# Design review: a nanobody against Structural protein 3 of Pseudomonas phage PAJU2

The starting design was a 126-residue nanobody (VHH) that sat across the strands and adjoining loops of Structural protein 3 from Pseudomonas phage PAJU2.

Target sequence: AKNNVVKAQGTDLYFIDPDTHVVMNAGCITSLSGIDTSIDQIETTCLNETARSYVAGLATPGTATFSINTNPQDPVHIRLLELKNAGVSLDWAVGWSDGTSAPTAVLDSSGEYDFDVPADRSWLLFEGYMNSFSFEFAQNAVVTSSIGIQVSGEPVLIPKSTS

Starting design: QVQLVESGGALVQPGGSLRLSCAASGFLSSITAMRWYRQAPGKEREWVAAIKIYKSRPTYEDSVKGRFTISRDDARNTVYLQMNSLKPEDTAVYYCAARDARRSSRQYTEEGRLHWGQGTQVTVSS

The predicted pose of the binder on its target:
């Protein structure tokens, strides 16, 4: 079918609180980008070649960034700042706009919590720690924050179930 | 359907090493972790090791830390368990399991979301 695109509007960002094990929604996010892992190049170019050649090397995780309209009365925003200052690695889940359901956290056999995601929505799962949390006070604007996450490991895309 | 096939179980002497393999096939798009379990005769199945696909580090049960290593070969959809310094108490049927992250209509413990292999026997005896 034509127009099988997924809009960025309607995207949710969730994380598992490492202390309470509750899934929290980061709230009103205004952008989300950079959830990526790149692969280094190992050059194999021979002296008799006129173009460079490469093989794949180490995977290098990217830095994700999301923005919020910062609300000091929102306990989730306060908790995000606390977790950033603690430097703890978190599990993150991006819910795409093709659904609205929230994930839950489920205790696994190792004693760690992990996401259980609804089948009626597409998901992007990743691990990372927040490495920056800015505040911007601009004339004629709401207060915003830009939050950086150092991604670790490889993000996983779980498509919405079509059945 | 997710299918898991373990291989590599054998009889080994104490202090020996063994590498188990678990080949995964079928519809894997919602699989977020691969795990190893074991079941000794007359005992309940216990978790041994896990590797979560989106996380940077595997996890291990305390009694196997430093001796066992879980790893992945994504190109072959295969997970390995390298077992070193084997002890008689490691004797068990070893099972591979795949964790499906998609919510099921059953509201059970995490283990209800696992797809299981048939197991491979490891015997450590002097």
């Amino acid at each position: 079918a034509k127009n099988n695109v997924v809009k960025a509007q309607g995207t949710d960002l969730y994380f598992i609180d490492p202390d309470t094990h509750v899934v929290m929604n980061a709230g009103c996010i205004t952008s989300l980008s950079g959830i990526d892992t790149s692969i280094d190049q190992i050059e194999t170019t021979c002296l008799n070649e006129t173009a460079r050649s490469y093989v794949a090397g180490l995977a290098t995780p990217g830095t994700a960034t999301f923005s919020i309209n910062t609300n000091p009365q929102d306990p989730v925003h306060i908790r995000l700042l606390e977790l950033k200052n603690a430097g703890v690695s978190l599990d993150w889940a991006v819910g795409w706009s093709d659904g609205t359901s929230a994930p839950t956290a489920v205790l696994d056999s190792s004693g760690e919590y992990d996401f259980d995601v609804p089948a009626d929505r597409s998901w992007l799962l990743f691990e990372g720690y927040m490495n920056s949390f800015s505040f911007e006070f601009a004339q004629n604007a709401v207060v915003t924050s830009s939050i950086g996450i150092q991604v670790s490991g490889e993000p996983v895309l779980i498509p919405k179930s079509t059945s | 359907q997710v299918q898991l096939v373990e291989s590599g179980g054998a009889l080994v002497q104490p202090g020996g090493s063994l590498r188990l393999s678990c080949a995964a096939s079928g519809f894997l798009s919602s699989i977020t972790a691969m795990r190893w379990y074991r079941q000794a005769p007359g005992k309940e199945r216990e978790w041994v090791a896990a590797i979560k696909i989106y996380k940077s580090r595997p996890t291990y049960e305390d009694s196997v830390k430093g001796r066992f290593t879980i790893s992945r070969d994504d190109a072959r959809n295969t997970v390995y368990l390298q077992m070193n310094s084997l002890k008689p108490e490691d004797t068990a049927v070893y099972y591979c399991a795949a964790r499906d992250a998609r919510r099921s209509s059953r509201q059970y413990t995490e283990e209800g979301r696992l797809h299981w292999g048939q197991g491979t026997q490891v015997t450590v005896s002097s």

Numbering runs sequentially along each chain rather than by an antibody scheme. Binder K52 in CDR2 and R99, R103 and R113 in CDR3 formed salt bridges along an acidic stretch of the target: D108, E112, D114 and D116. Binder I53 and Y54 lay on a hydrophobic patch made of target L125, F126 and V156, while framework Y37 and W47 met the target loop at S109 and S110.

Nothing here was measured: the structures were predicted, and each outcome came from scoring their interfaces. Each design was compared with its parent sequence, the best one up to that point.

## 1. S29Y, A33S and Q107S

In CDR1, S29 rested on target P159, while A33, like Q107 in CDR3, had no stable partner. The design was predicted to bind slightly better and became the parent sequence. Y29 stayed on P159, neither serine engaged the target, and binder R35 gained a salt bridge to target D114. Aromatic rings often stack well on proline, but no single mutation could be credited.

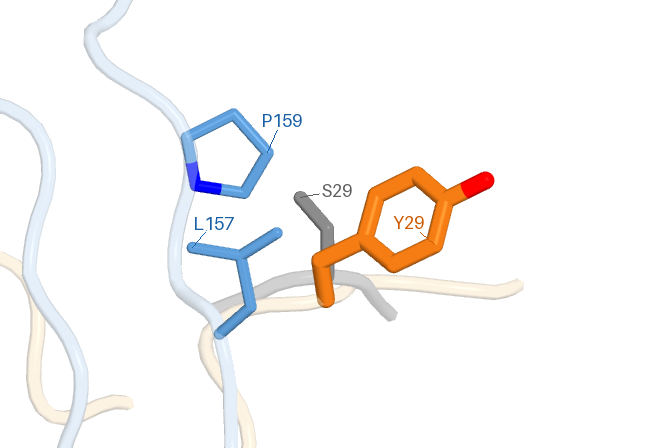
S29Y beside target L157 and P159, with the old side chain gray, the new one orange and target residues blue. In every panel, a dashed line is a polar contact in that particular model; the discussion ignores those that don't recur across predictions.

## 2. Y54M, R99Y and E110M

Binder Y54 covered the hydrophobic patch, R99 paired with target D114, and E110 sat against the like-charged target D108. Computed binding went down slightly. M110 found target V106, L107 and Y113, but M54 lost target V156 and Y99 could not form the salt bridge. Those losses may have outweighed the added packing.

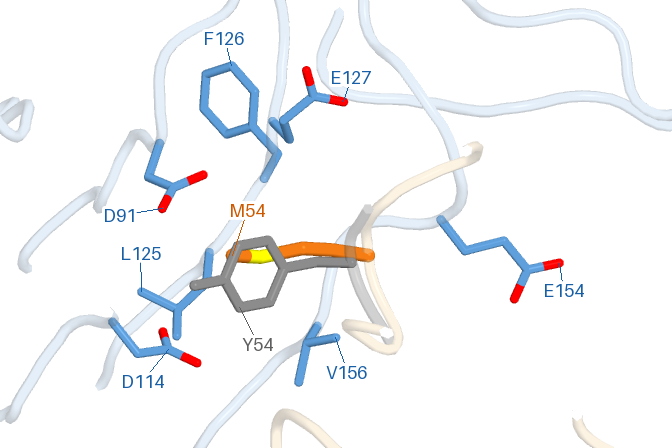
Y54M among target D91, L125, F126 and V156.

## 3. S30K, T32M and R102F

Binder S30 and T32 only grazed the target, while R102 touched target A119 and hydrogen-bonded to the P159 backbone. The result was slightly inferior by the score. K30 reached target V156, M32 reached L125, and F102 spread over V117, P118, A119, I158 and S161. The extra packing apparently did not repay losses that included the backbone bond and binder Y29's contact with P159.

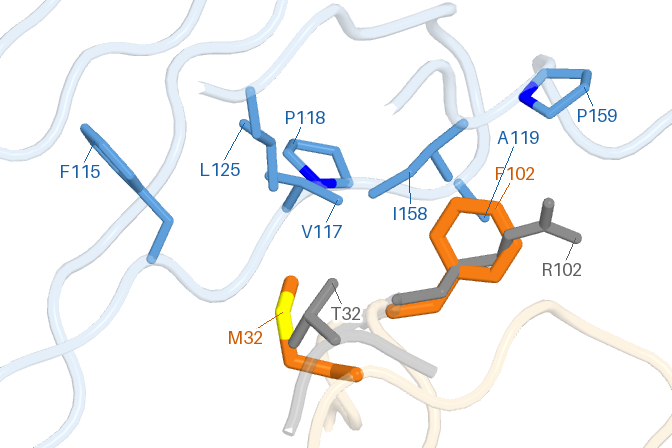
R102F and T32M with target V117, P118, A119, L125 and I158.

## 4. Y29P, P58T and Y108P

Of these binder residues, only Y29 had a steady partner, target P159. Predicted binding was essentially unchanged. P29 kept that contact, T58 stayed clear of the target, and P108 just brushed target D116. An aromatic ring at position 29 seemed dispensable in this combination.

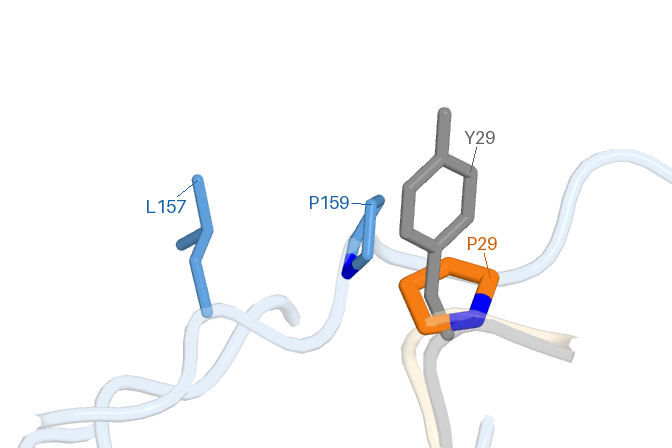
Y29P next to target L157 and P159.

## 5. Y29S, S56G and S107Y

Binder Y29 lay on target P159, S56 touched target S152 and E127, and S107 was free. The design scored level with the parent sequence. S29 made only glancing contacts and Y107 no lasting ones. G56 preserved the hydrogen bond to E127, which used the binder's backbone and so needed no side chain.

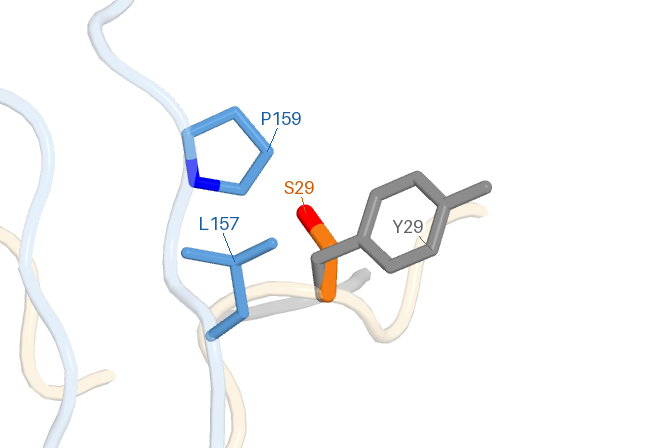
Y29S next to target L157 and P159.

## 6. I53H, T59N and R103N

Binder I53 touched target V156, T59 skimmed target E112, and R103 engaged target T104 and D116 through P118. Computed binding held steady. H53 remained on V156, and N59 hydrogen-bonded to target S110 and E112. N103 lost the D116 salt bridge but kept the backbone pairing with target V117, which may have cushioned the change.

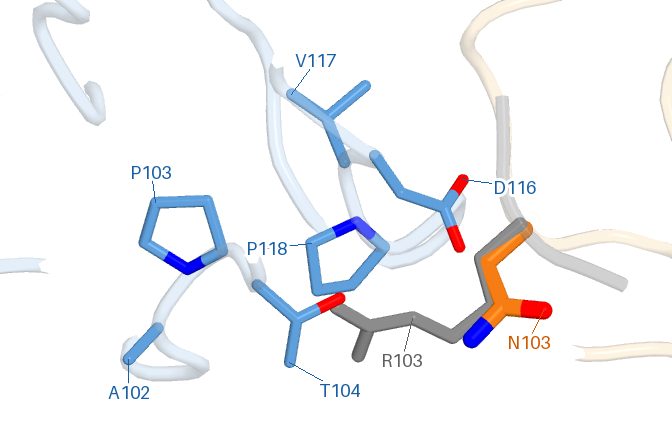
R103N with target T104, D116, V117 and P118.

## 7. K52Q

Binder K52 formed salt bridges with target E112 and D114. Glutamine was expected to leave affinity about the same. Q52 hydrogen-bonded to D114, and binder K55 picked up a salt bridge to E112, so a neighboring lysine probably covered for the missing charge.

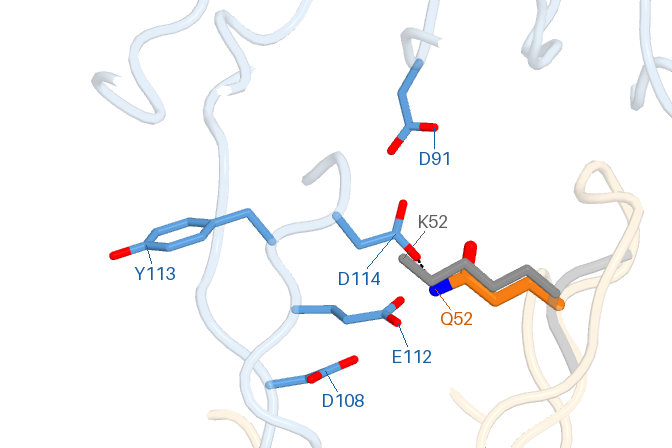
K52Q facing target D108, E112 and D114.

## 8. S56D

Binder S56 lay against target S152 and bonded through its backbone to target E127. The mutation was predicted to weaken binding slightly. D56 lost both contacts and touched target G153 instead. Since glycine had been tolerated in design 5, the likely problem was a negative charge near E127.

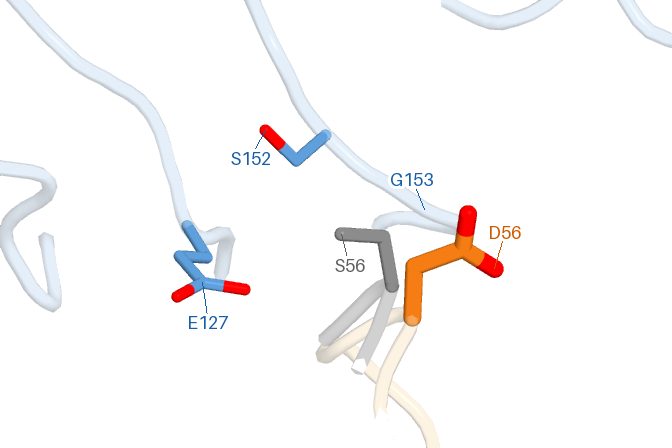
S56D with target E127, S152 and G153.

## 9. R103L

Binder R103 made a salt bridge to target D116, a hydrogen bond to T104 and a contact with P118. Leucine made no appreciable difference to the score. Only the main-chain hydrogen bond with target V117 survived, suggesting that the arginine side chain was expendable while the rest of CDR3 was intact.

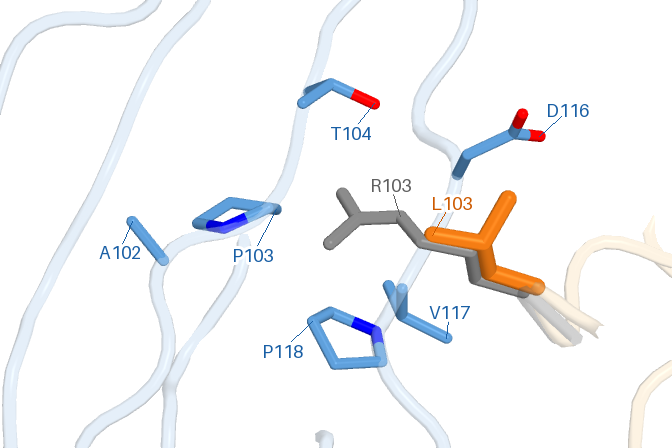
R103L with target T104, D116, V117 and P118.

## 10. K52D

This mutation reversed the charge of the lysine that paired with target E112 and D114. The design was predicted to bind worse. D52 sat close to both carboxylates, although binder K55 again reached E112. Because neutral glutamine had been tolerated, repulsion was a likelier cause than the loss of lysine.

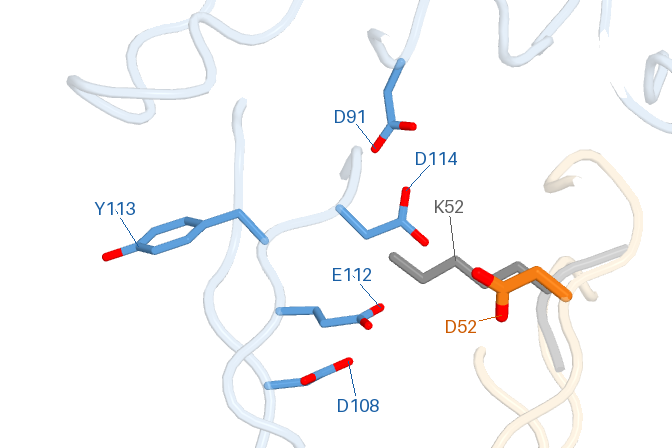
K52D facing target D108, E112 and D114.

## 11. T59V, R99N and R103S

Binder T59 barely reached target E112, whereas R99 and R103 held target D114 and D116, respectively. Computed binding went down. V59 touched target S110, but N99 disengaged, S103 kept only a backbone bond to D116, and binder R113 also lost its D116 salt bridge. The earlier tolerance at position 103 pointed toward R99, or the combined loss of positive charge, as the cause.

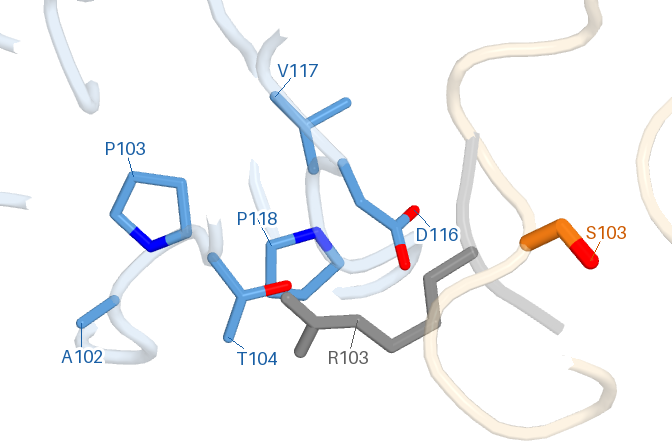
R103S with target T104, D116, V117 and P118.

## 12. R113Y

Binder R113 leaned on target D116 and formed a salt bridge with it. Predicted binding stayed about where it was. The tyrosine hydrogen-bonded to D116 and added packing on target V106, plausibly an even trade for the ion pair.

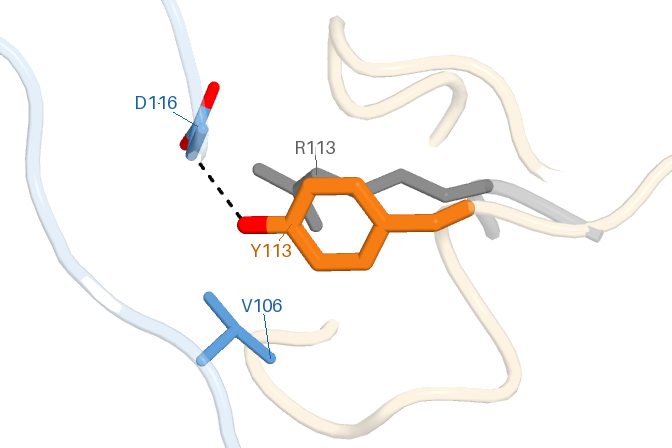
R113Y beside target V106 and D116.

## 13. K52F, S104T and R113H

Binder K52 paired with target E112 and D114, R113 paired with target D116, and S104 had no regular partner. Together the mutations were predicted to strengthen binding, and all three were carried forward. F52 lightly touched target D108 and D114, H113 rested on D116, and binder T104 remained free. Binder K55 took over E112, but it had also done so in designs that did not improve. The contacts did not explain the gain.

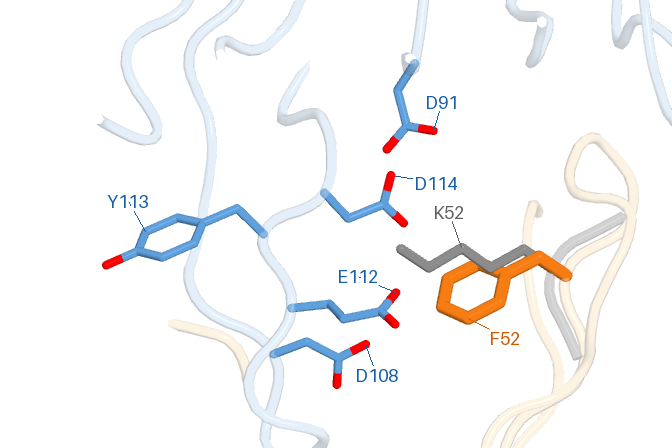
K52F facing target D108, E112 and D114.

## 14. P58T

P58 in CDR2 had no lasting contact with the target. The threonine variant was superior by the score and became the parent sequence. T58 made no steady contact either, but binder S30 gained target I158, T32 hydrogen-bonded to target D114, and F52 settled on target E112. Removing proline's backbone constraint may have let the loops seat differently. Any such benefit seemed to depend on context, since design 4 included P58T without a gain.

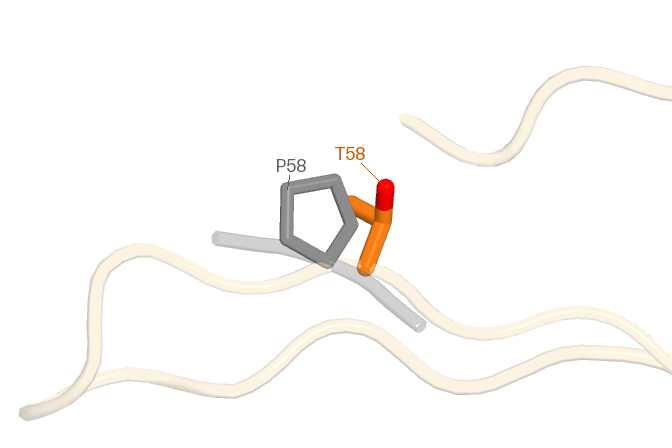
P58T, with no target residue near enough to be drawn.

## 15. S107Q

In the new parent sequence, binder S107 hydrogen-bonded to target D116. Restoring the original glutamine was expected to reduce affinity. Q107 found no stable partner, perhaps being too long for the same geometry. Tyrosine had been tolerated here in design 5, when serine had no such bond to lose.

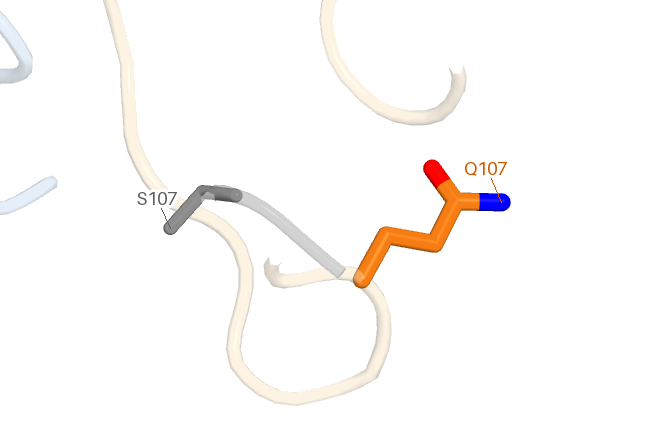
S107Q, with the old binder laid onto the new pose and no target residue near enough to be drawn.

## 16. Y29P, R57S and S107T

Binder Y29 touched target P159, R57 formed a salt bridge with target E112, and S107 bonded to target D116. This design was probably inferior by the score. P29 kept its contact, but S57 and T107 both let go of the target. Losing two polar links to the acidic stretch could account for a decline, though neither mutation was tested alone.

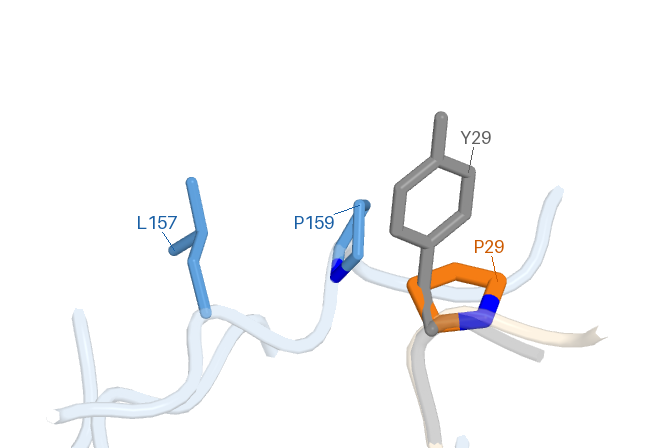
Y29P beside target L157 and P159.

## The final design and what the target favors

Design 14 was the best overall, carrying S29Y, A33S, K52F, P58T, S104T, Q107S and R113H. It was predicted to bind far better than the start, and its interface was modelled with confidence.

Final sequence: QVQLVESGGALVQPGGSLRLSCAASGFLYSITSMRWYRQAPGKEREWVAAIFIYKSRTTYEDSVKGRFTISRDDARNTVYLQMNSLKPEDTAVYYCAARDARRTSRSYTEEGHLHWGQGTQVTVSS

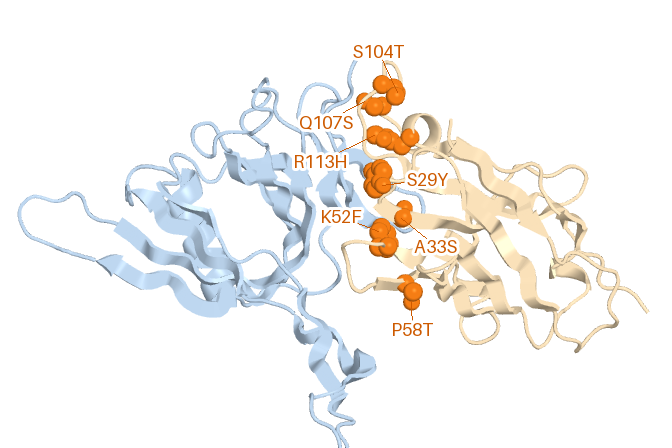
The whole final complex, with the target pale blue, the binder pale orange and side chains that differ from the start as orange spheres.

The predictions favored a binder that met the target's acidic stretch with positive charges and hydrogen-bond donors: R35 at target D108, K55 and R57 at E112, T32, K55 and R99 at D114, and R103 and a small S107 at D116. Hydrophobic contacts completed the interface, with binder I53 and Y54 on the target's L125, F126 and V156 patch, Y29 on P159, and W47 on the S109 loop.

Not every salt bridge was needed. Binder positions 52 and 113 accepted neutral side chains, including aromatic ones, and position 103 accepted asparagine or leucine with its backbone still paired to target V117. Threonine was preferred to proline at binder position 58 in the final background.

The predictions argued against acidic residues at binder positions 52 and 56, against removing R99 and R103 together, and against enlarging S107 once it reached target D116. They also did not reward extra hydrophobic packing that came at the cost of established polar contacts.